The target is an RNA polymerase sigma factor from Alphaproteobacteria, possibly a single domain of it. The site is a mostly helical surface that mixes hydrophobic and polar side chains, with a loop alongside.

Target sequence: MSDDVLRHIPALRLFARSLTGRYGDADDLVQDTLVRAISSAARYTPGTNMRAWLFTIMRNHFYNQRVKLVRERPGLEDCVSGQPTTPDQQYWHVRGREIEGALLALPRTYREAVMLVLVTGESYQSAADILEVDIGTIKSRINRGRRMLQDALGEEV

The starting binder is a 119-residue nanobody: QVQLVESGGGLVQPGGSLRLSCAASGFTLSSYWNYWVRQAPGKGPEWLSHMNPDGSTKKYTDSVKGRFTISRDNAKNTLYLQMNSLKPDDTAVYYCVALNTSVNPSGYWGQGTQVTVSS

Predicted complex (target, then binder):
Amino acid sequence: MSDDVLRHIPALRLFARSLTGRYGDADDLVQDTLVRAISSAARYTPGTNMRAWLFTIMRNHFYNQRVKLVRERPGLEDCVSGQPTTPDQQYWHVRGREIEGALLALPRTYREAVMLVLVTGESYQSAADILEVDIGTIKSRINRGRRMLQDALGEEV
Amino acid sequence: QVQLVESGGGLVQPGGSLRLSCAASGFTLSSYWNYWVRQAPGKGPEWLSHMNPDGSTKKYTDSVKGRFTISRDNAKNTLYLQMNSLKPDDTAVYYCVALNTSVNPSGYWGQGTQVTVSS
Repeated sequence: MSDDVLRHIPALRLFARSLTGRYGDADDLVQDTLVRAISSAARYTPGTNMRAWLFTIMRNHFYNQRVKLVRERPGLEDCVSGQPTTPDQQYWHVRGREIEGALLALPRTYREAVMLVLVTGESYQSAADILEVDIGTIKSRINRGRRMLQDALGEEV
Repeated sequence: QVQLVESGGGLVQPGGSLRLSCAASGFTLSSYWNYWVRQAPGKGPEWLSHMNPDGSTKKYTDSVKGRFTISRDNAKNTLYLQMNSLKPDDTAVYYCVALNTSVNPSGYWGQGTQVTVSS
């Protein structure tokens, strides 16, 4: 495990929370992502965006697990289960916890796009590649997601 | 100084057993996620097993389930891998890894110990 991968763990924690939501196990998703990155190290092209590569691994794993669960248990989709996870206080200031709460309240498709572009700083094209949608869809999701955050927080974001 | 030191490797016949140890110094192993990873000659690394910090969750790759058991002795600050029913395909260098995945992440690898399964 190189220092480059360690550098990206804080961003992986944020994206994991955007995928799993308030009640999901974001820590487990981060560990599963790192395990898969180890097994896939030969497929990473040095000099390219490692963080986006890791985000792609994480998202693909997350949705593959959801497809399997829905296939085995119809009606489980969108089910909220378990207890809320503890907010990541080491990353968020007090004001940032209000923002995190508003982000977690967004529908997942908007939350993913907003997290990647506005919080982690991925380009629109990188986010489109990670989320497997065209760039126009990313721009639309960011625009609407930003408005939803403004409405939830009562101020500009 | 931070170290992870693996031991317990060696030559064993198919069907045999080995217990690998990974002694940690300079940090508390139960504050980290603990992993066993192996690398066979000419192959990429393969994750085998890991354990969360409090030891409540243990996971295994399919090829070692039922044969390998991860455990930790917190008083000795030592991670273990009990390997039973060993096969020639288990021949590899075995590494322990400790990873802290907080906002201030850190990670340590051991030097590895050779396991050879051959008749």

All structures and outcomes here are predictions, with no measurements behind them. Numbering runs sequentially along each chain, without an antibody scheme. Mutations are always in the binder, and each variant is compared with the reference, the best design so far.

## Positions 35 and 99

Q: In CDR1, Y35 hydrogen-bonds to target Q31; in CDR3, L99 grazes target L6, Q31 and L34. Does Y to Q at position 35, with L to F at position 99, leave the target more firmly bound?

A: No, predicted binding is far weaker. No reliable pose emerges, and neither mutation can be blamed alone. The starting design remains the reference.

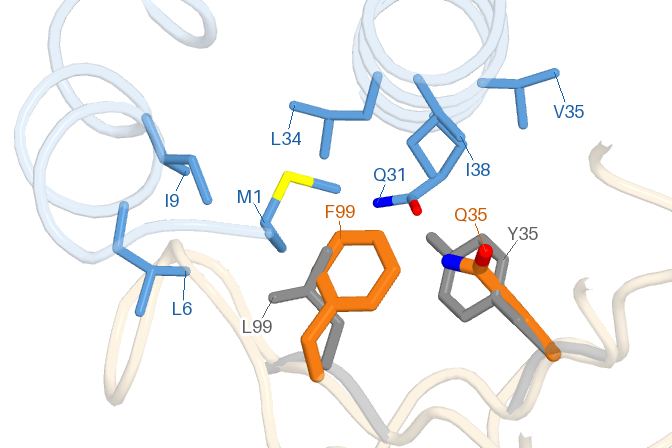
Y to Q at position 35 and L to F at position 99, overlaid on the earlier pose, with old side chains gray, new ones orange and target residues, including Q31 and L34, blue. The close-ups each come from a single predicted structure, whose polar contacts are dashed; the text follows the consensus of the predictions, so the two can differ.

## Position 35

Q: Binder Y35 hydrogen-bonds to target Q31. Is binding increased, decreased or unchanged by Y to W at position 35?

A: Greatly increased, in the prediction, and this becomes the reference. W35 keeps the hydrogen bond and packs against target M1, L34, V35 and I38. The indole probably suits this spot by combining a donor with a broad hydrophobic face.

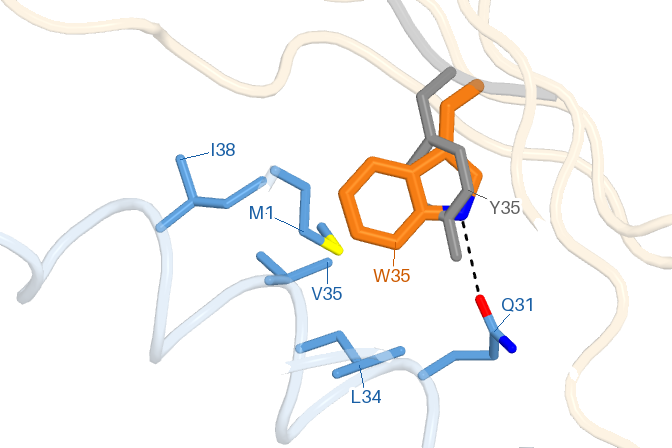
Y to W at position 35, with target M1, Q31, L34, V35 and I38.

## Positions 101 and 103

Q: In CDR3, T101 touches target I9 and V30 and makes a backbone hydrogen bond to R13, while V103 rests on target Q90 and Y91. Does T to A at position 101, with V to F at position 103, strengthen binding?

A: No, computed binding roughly matches the reference, which stays. A101 loses target V30, while F103 adds target P10 and a backbone bond to Q90. Gains and losses may cancel.

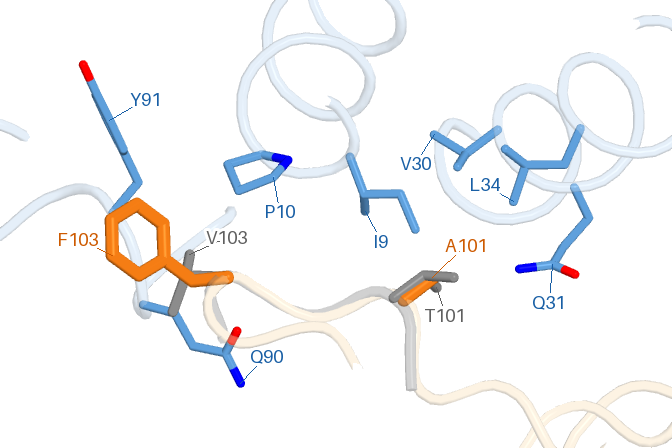
T to A at position 101 and V to F at position 103, with target I9, P10, V30, Q90 and Y91.

## Position 107

Q: G107 in CDR3 only brushes target L6. Which binds more tightly, the reference or the variant with G to M at position 107?

A: The variant is predicted to, and it becomes the reference. M107 packs against target L6, as binder P105 now does, although binder W35 loses target M1. Methionine likely covers hydrophobic surface that glycine leaves open.

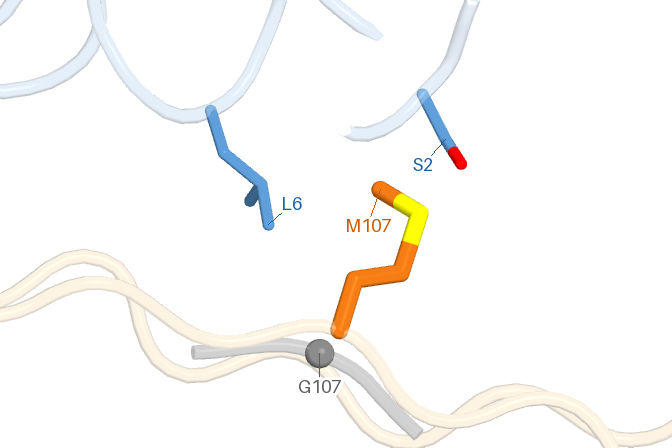
G to M at position 107, with target S2 and L6.

## Position 103

Q: In this reference, binder V103 just skims target P10. Is the target held more firmly after V to G at position 103?

A: No, about as firmly in the model, so valine stays. G103 scarcely reaches target R13, and binder P105 loses target L6. The valine side chain seems to contribute little.

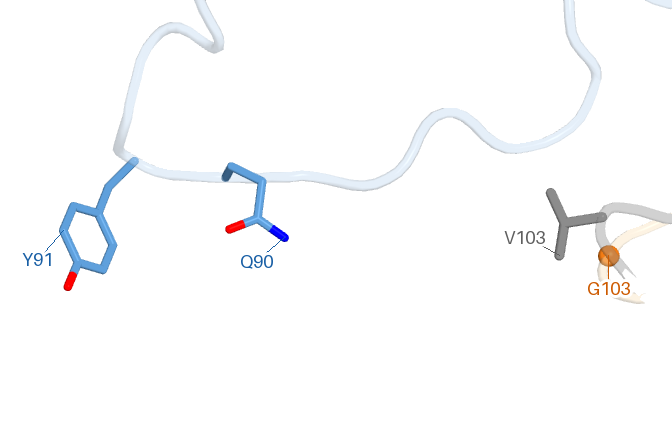
V to G at position 103, with target Q90 and Y91.

## Position 35

Q: Binder W35 hydrogen-bonds to target Q31 and lies against L34, V35 and I38. Does W to F at position 35 increase binding, decrease it or leave it unchanged?

A: Predicted binding decreases sharply, with no dependable pose, and the reference stands. Phenylalanine is aromatic but lacks the donor that tyrosine and tryptophan share, suggesting that target Q31 needs a polar partner.

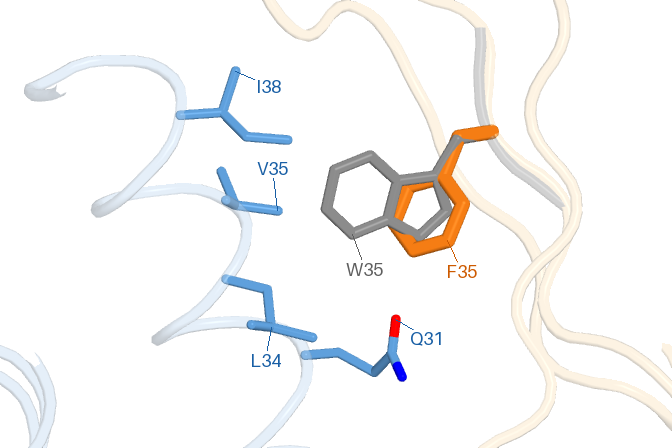
W to F at position 35, overlaid on the earlier pose, with target Q31, L34, V35 and I38.

## Positions 99 and 101

Q: Binder L99 lightly touches target L6, I9, Q31 and L34, and binder T101 meets target I9, V30 and R13. Does L to A at position 99, with T to M at position 101, bring stronger binding?

A: No, modelled binding weakens, and neither is kept. A99 has no lasting contact, M101 trades target V30 for Q31 and L34, and binder P105 loses target P10. A cavity at 99 or crowding at 101 could be responsible.

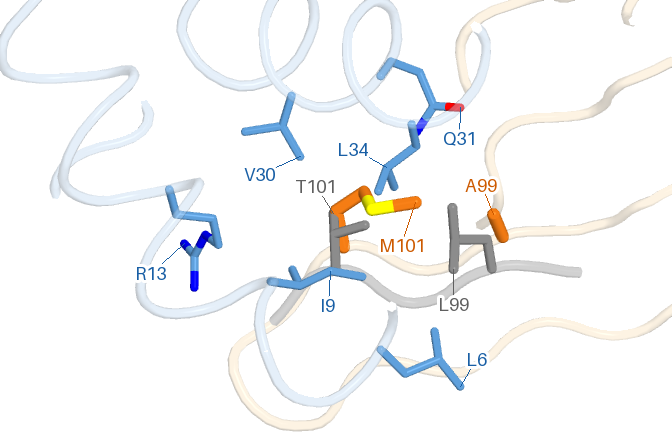
L to A at position 99 and T to M at position 101, with target I9, V30, Q31 and L34.

## Positions 59 and 102

Q: K59 in CDR2 forms salt bridges with target D28 and D32; S102 in CDR3 grazes target I9 and R13. Which binds more tightly, the reference or a variant with K to A at position 59 and S to L at position 102?

A: The reference does, by prediction, and it stays. L102 reaches target Q90, but the salt bridges vanish and binder W33 loses target D27. Lost charge pairing is a plausible cause, though the mutations are not separated.

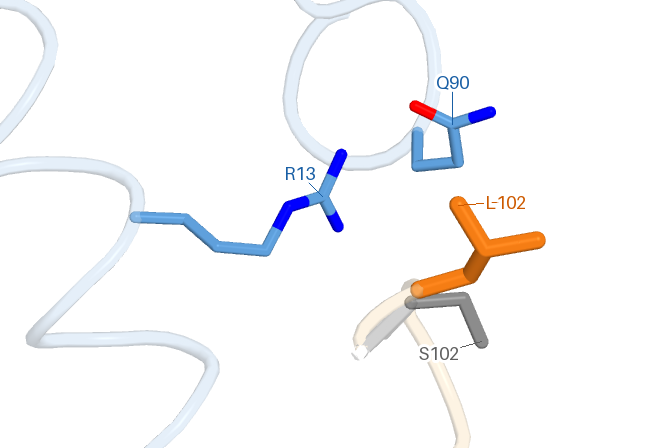
S to L at position 102, with target R13 and Q90.

## Position 101

Q: Binder T101 sits against target I9 and V30, its backbone bonded to R13. Would T to Y at position 101 hold the target more firmly?

A: No, far less firmly in the prediction, so threonine stays. Y101 keeps those contacts and adds packing against target R13, D27 and Q31, plus a hydrogen bond to Q31, while binder P105 loses target L6. The contacts do not readily explain so large a drop.

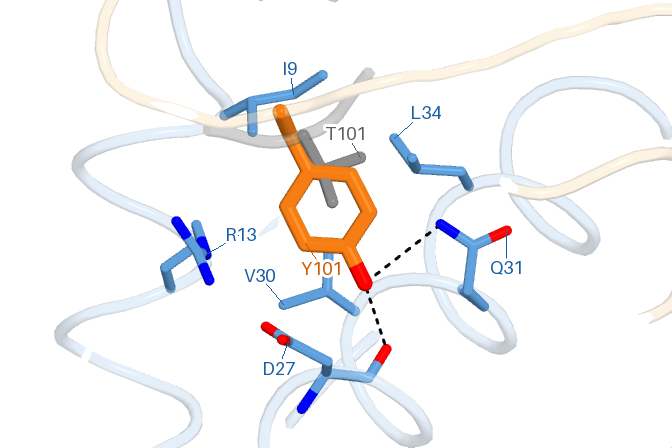
T to Y at position 101, with target I9, R13, D27, V30 and Q31.

## Position 105

Q: P105 in CDR3 nestles against target L6, I9 and P10. How should binding after P to L at position 105 be classed: increased, decreased or unchanged?

A: Greatly decreased, as computed, and proline is retained. L105 keeps target I9 and P10 but loses L6. Proline's compact ring may both fit this patch and hold the loop in shape.

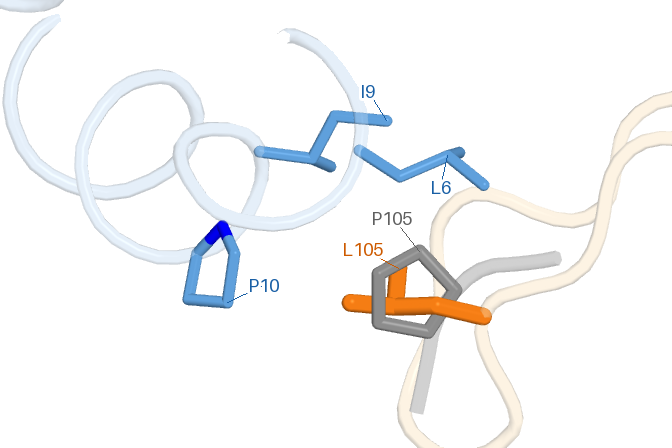
P to L at position 105, with target L6, I9 and P10.

## Positions 35 and 99

Q: Binder W35 bonds to target Q31 and covers L34, V35 and I38, while binder L99 skims target L6, I9, Q31 and L34. Does W to I at position 35, with L to N at position 99, strengthen binding?

A: Yes, stronger binding is predicted, and both enter the reference. I35 packs against target V35, and N99 now hydrogen-bonds to target Q31. Binder V37, W47 and H50 gain contacts with target I38, S39 and Q31 respectively, while binder W33 loses target D27 and binder P105 loses target P10. Asparagine may take over tryptophan's polar role while the smaller isoleucine lets the framework approach, but the credit belongs to the pair.

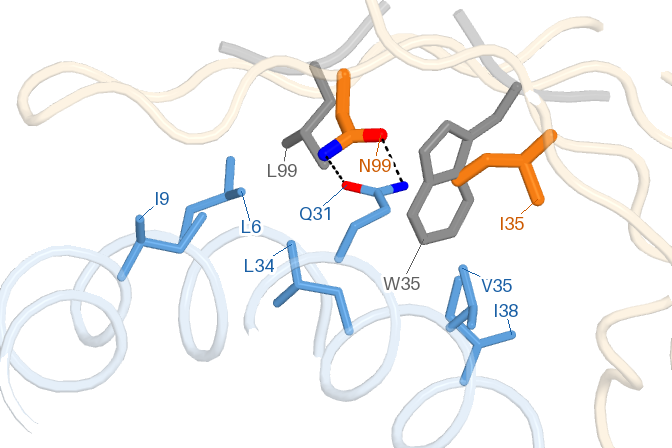
W to I at position 35 and L to N at position 99, with target Q31, L34, V35 and I38.

## Position 106

Q: S106 in CDR3 makes only glancing contact with target L6. Which is the tighter binder, the reference or the variant with S to T at position 106?

A: Neither; they look equivalent in the model, and serine stays. T106 touches target L6 just as lightly, so the extra methyl probably finds little to bury.

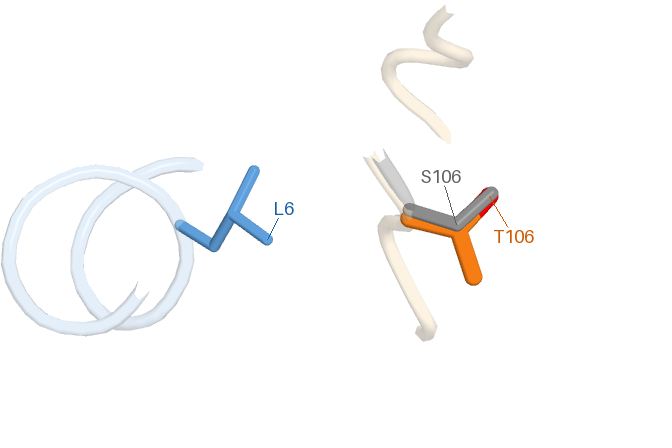
S to T at position 106, with target L6.

## Position 99

Q: Binder N99 hydrogen-bonds to target Q31. Does N to I at position 99 leave the target more firmly bound?

A: No, the predicted hold is far weaker, and asparagine stays. I99 packs against target L34 but cannot supply the bond. The earlier leucine was probably tolerated here because binder position 35 then provided a partner for target Q31.

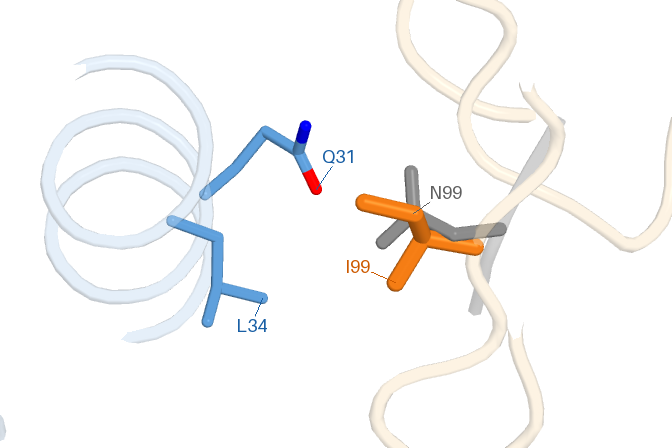
N to I at position 99, with target Q31 and L34.

## Position 59

Q: Binder K59 pairs with target D28 and D32, also packing against the latter. Does binding rise, fall or hold steady with K to H at position 59?

A: Computed binding falls, so lysine remains. Hydrogen bonds from H59 to target D28 and from binder H50 to target D32 replace the salt bridges. Shorter and mostly neutral, histidine likely complements this acidic patch less well.

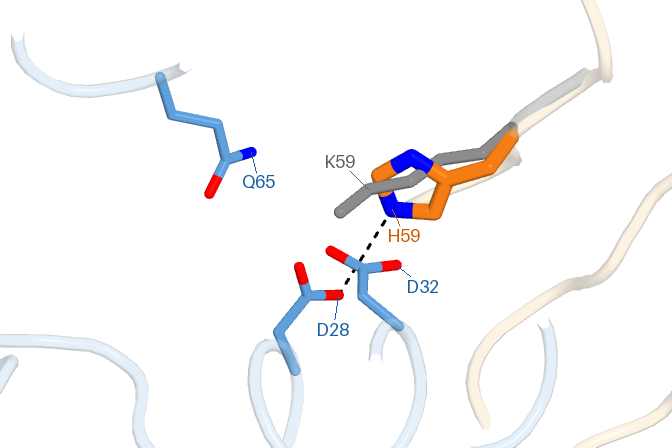
K to H at position 59, with target D28, D32 and Q65.

## Positions 99 and 105

Q: Binder N99 bonds to target Q31, and binder P105 rests on target L6 and I9. Does N to K at position 99, with P to E at position 105, produce stronger binding?

A: No, predicted binding weakens greatly, no trustworthy pose is found, and the reference stands. Burying charge near hydrophobic surface may be costly, though either mutation could account for the loss.

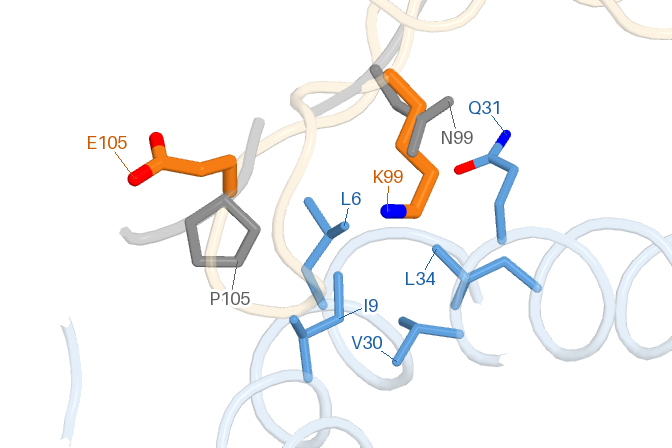
N to K at position 99 and P to E at position 105, overlaid on the earlier pose, with target L6, I9 and Q31.

## Position 103

Q: Binder V103 now lies against target Q90 and makes a backbone hydrogen bond to it. Between the reference and the variant with V to I at position 103, which binds more tightly?

A: Neither; they are expected to bind about equally, and valine stays. I103 keeps those contacts and adds target P10, suggesting again that side-chain size matters little here.

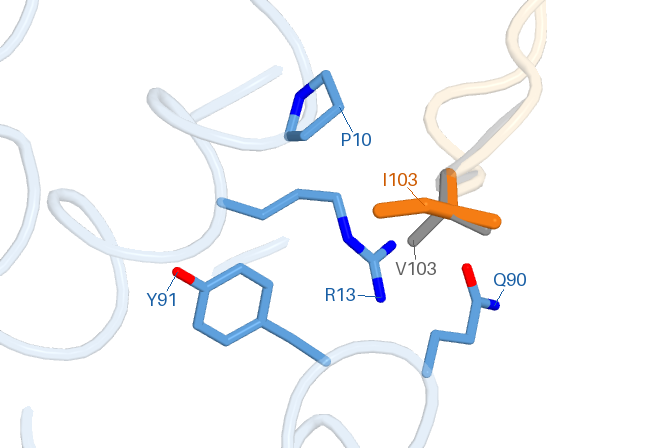
V to I at position 103, with target P10, R13, Q90 and Y91.

## The resulting design

The best design overall carries Y to I at position 35, L to N at position 99 and G to M at position 107. It is predicted to bind far better than the start, with a confidently modelled interface.

Final sequence: QVQLVESGGGLVQPGGSLRLSCAASGFTLSSYWNIWVRQAPGKGPEWLSHMNPDGSTKKYTDSVKGRFTISRDNAKNTLYLQMNSLKPDDTAVYYCVANNTSVNPSMYWGQGTQVTVSS

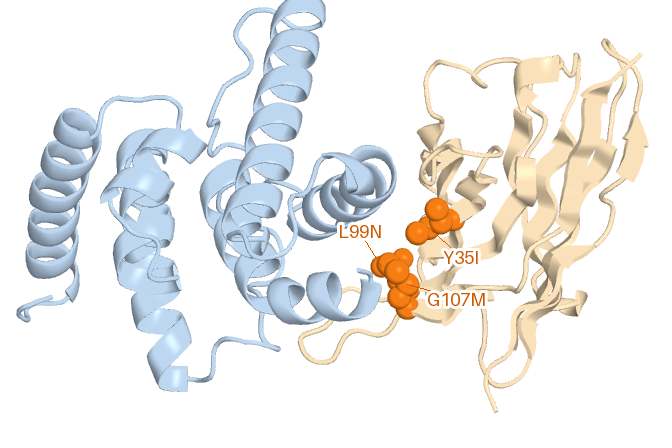
The whole final complex, with the target pale blue, the binder pale orange and side chains that differ from the start as orange spheres.

## What this target wants

The predictions favor a hydrogen-bonding partner for target Q31 at binder position 35 or 99. Tryptophan at 35 serves well, and isoleucine there with asparagine at 99 serves better. Around that pair, binder framework residues V37, P45 and W47 cover the hydrophobic patch at target V35 and I38.

They also favor proline at binder position 105 against target L6 and I9, methionine at 107 against target L6, and a positive lysine at 59 facing target D28 and D32. Binder position 101, whose backbone bonds to target R13, appears to suit a small side chain. Position 103 tolerates various sizes, and 106 accepts serine or threonine.

The changes to avoid, by these predictions, are making both 35 and 99 unable to hydrogen-bond through their side chains, replacing P105, removing the charge at 59 and placing a bulky ring at 101. Extra contacts alone do not ensure better predicted binding.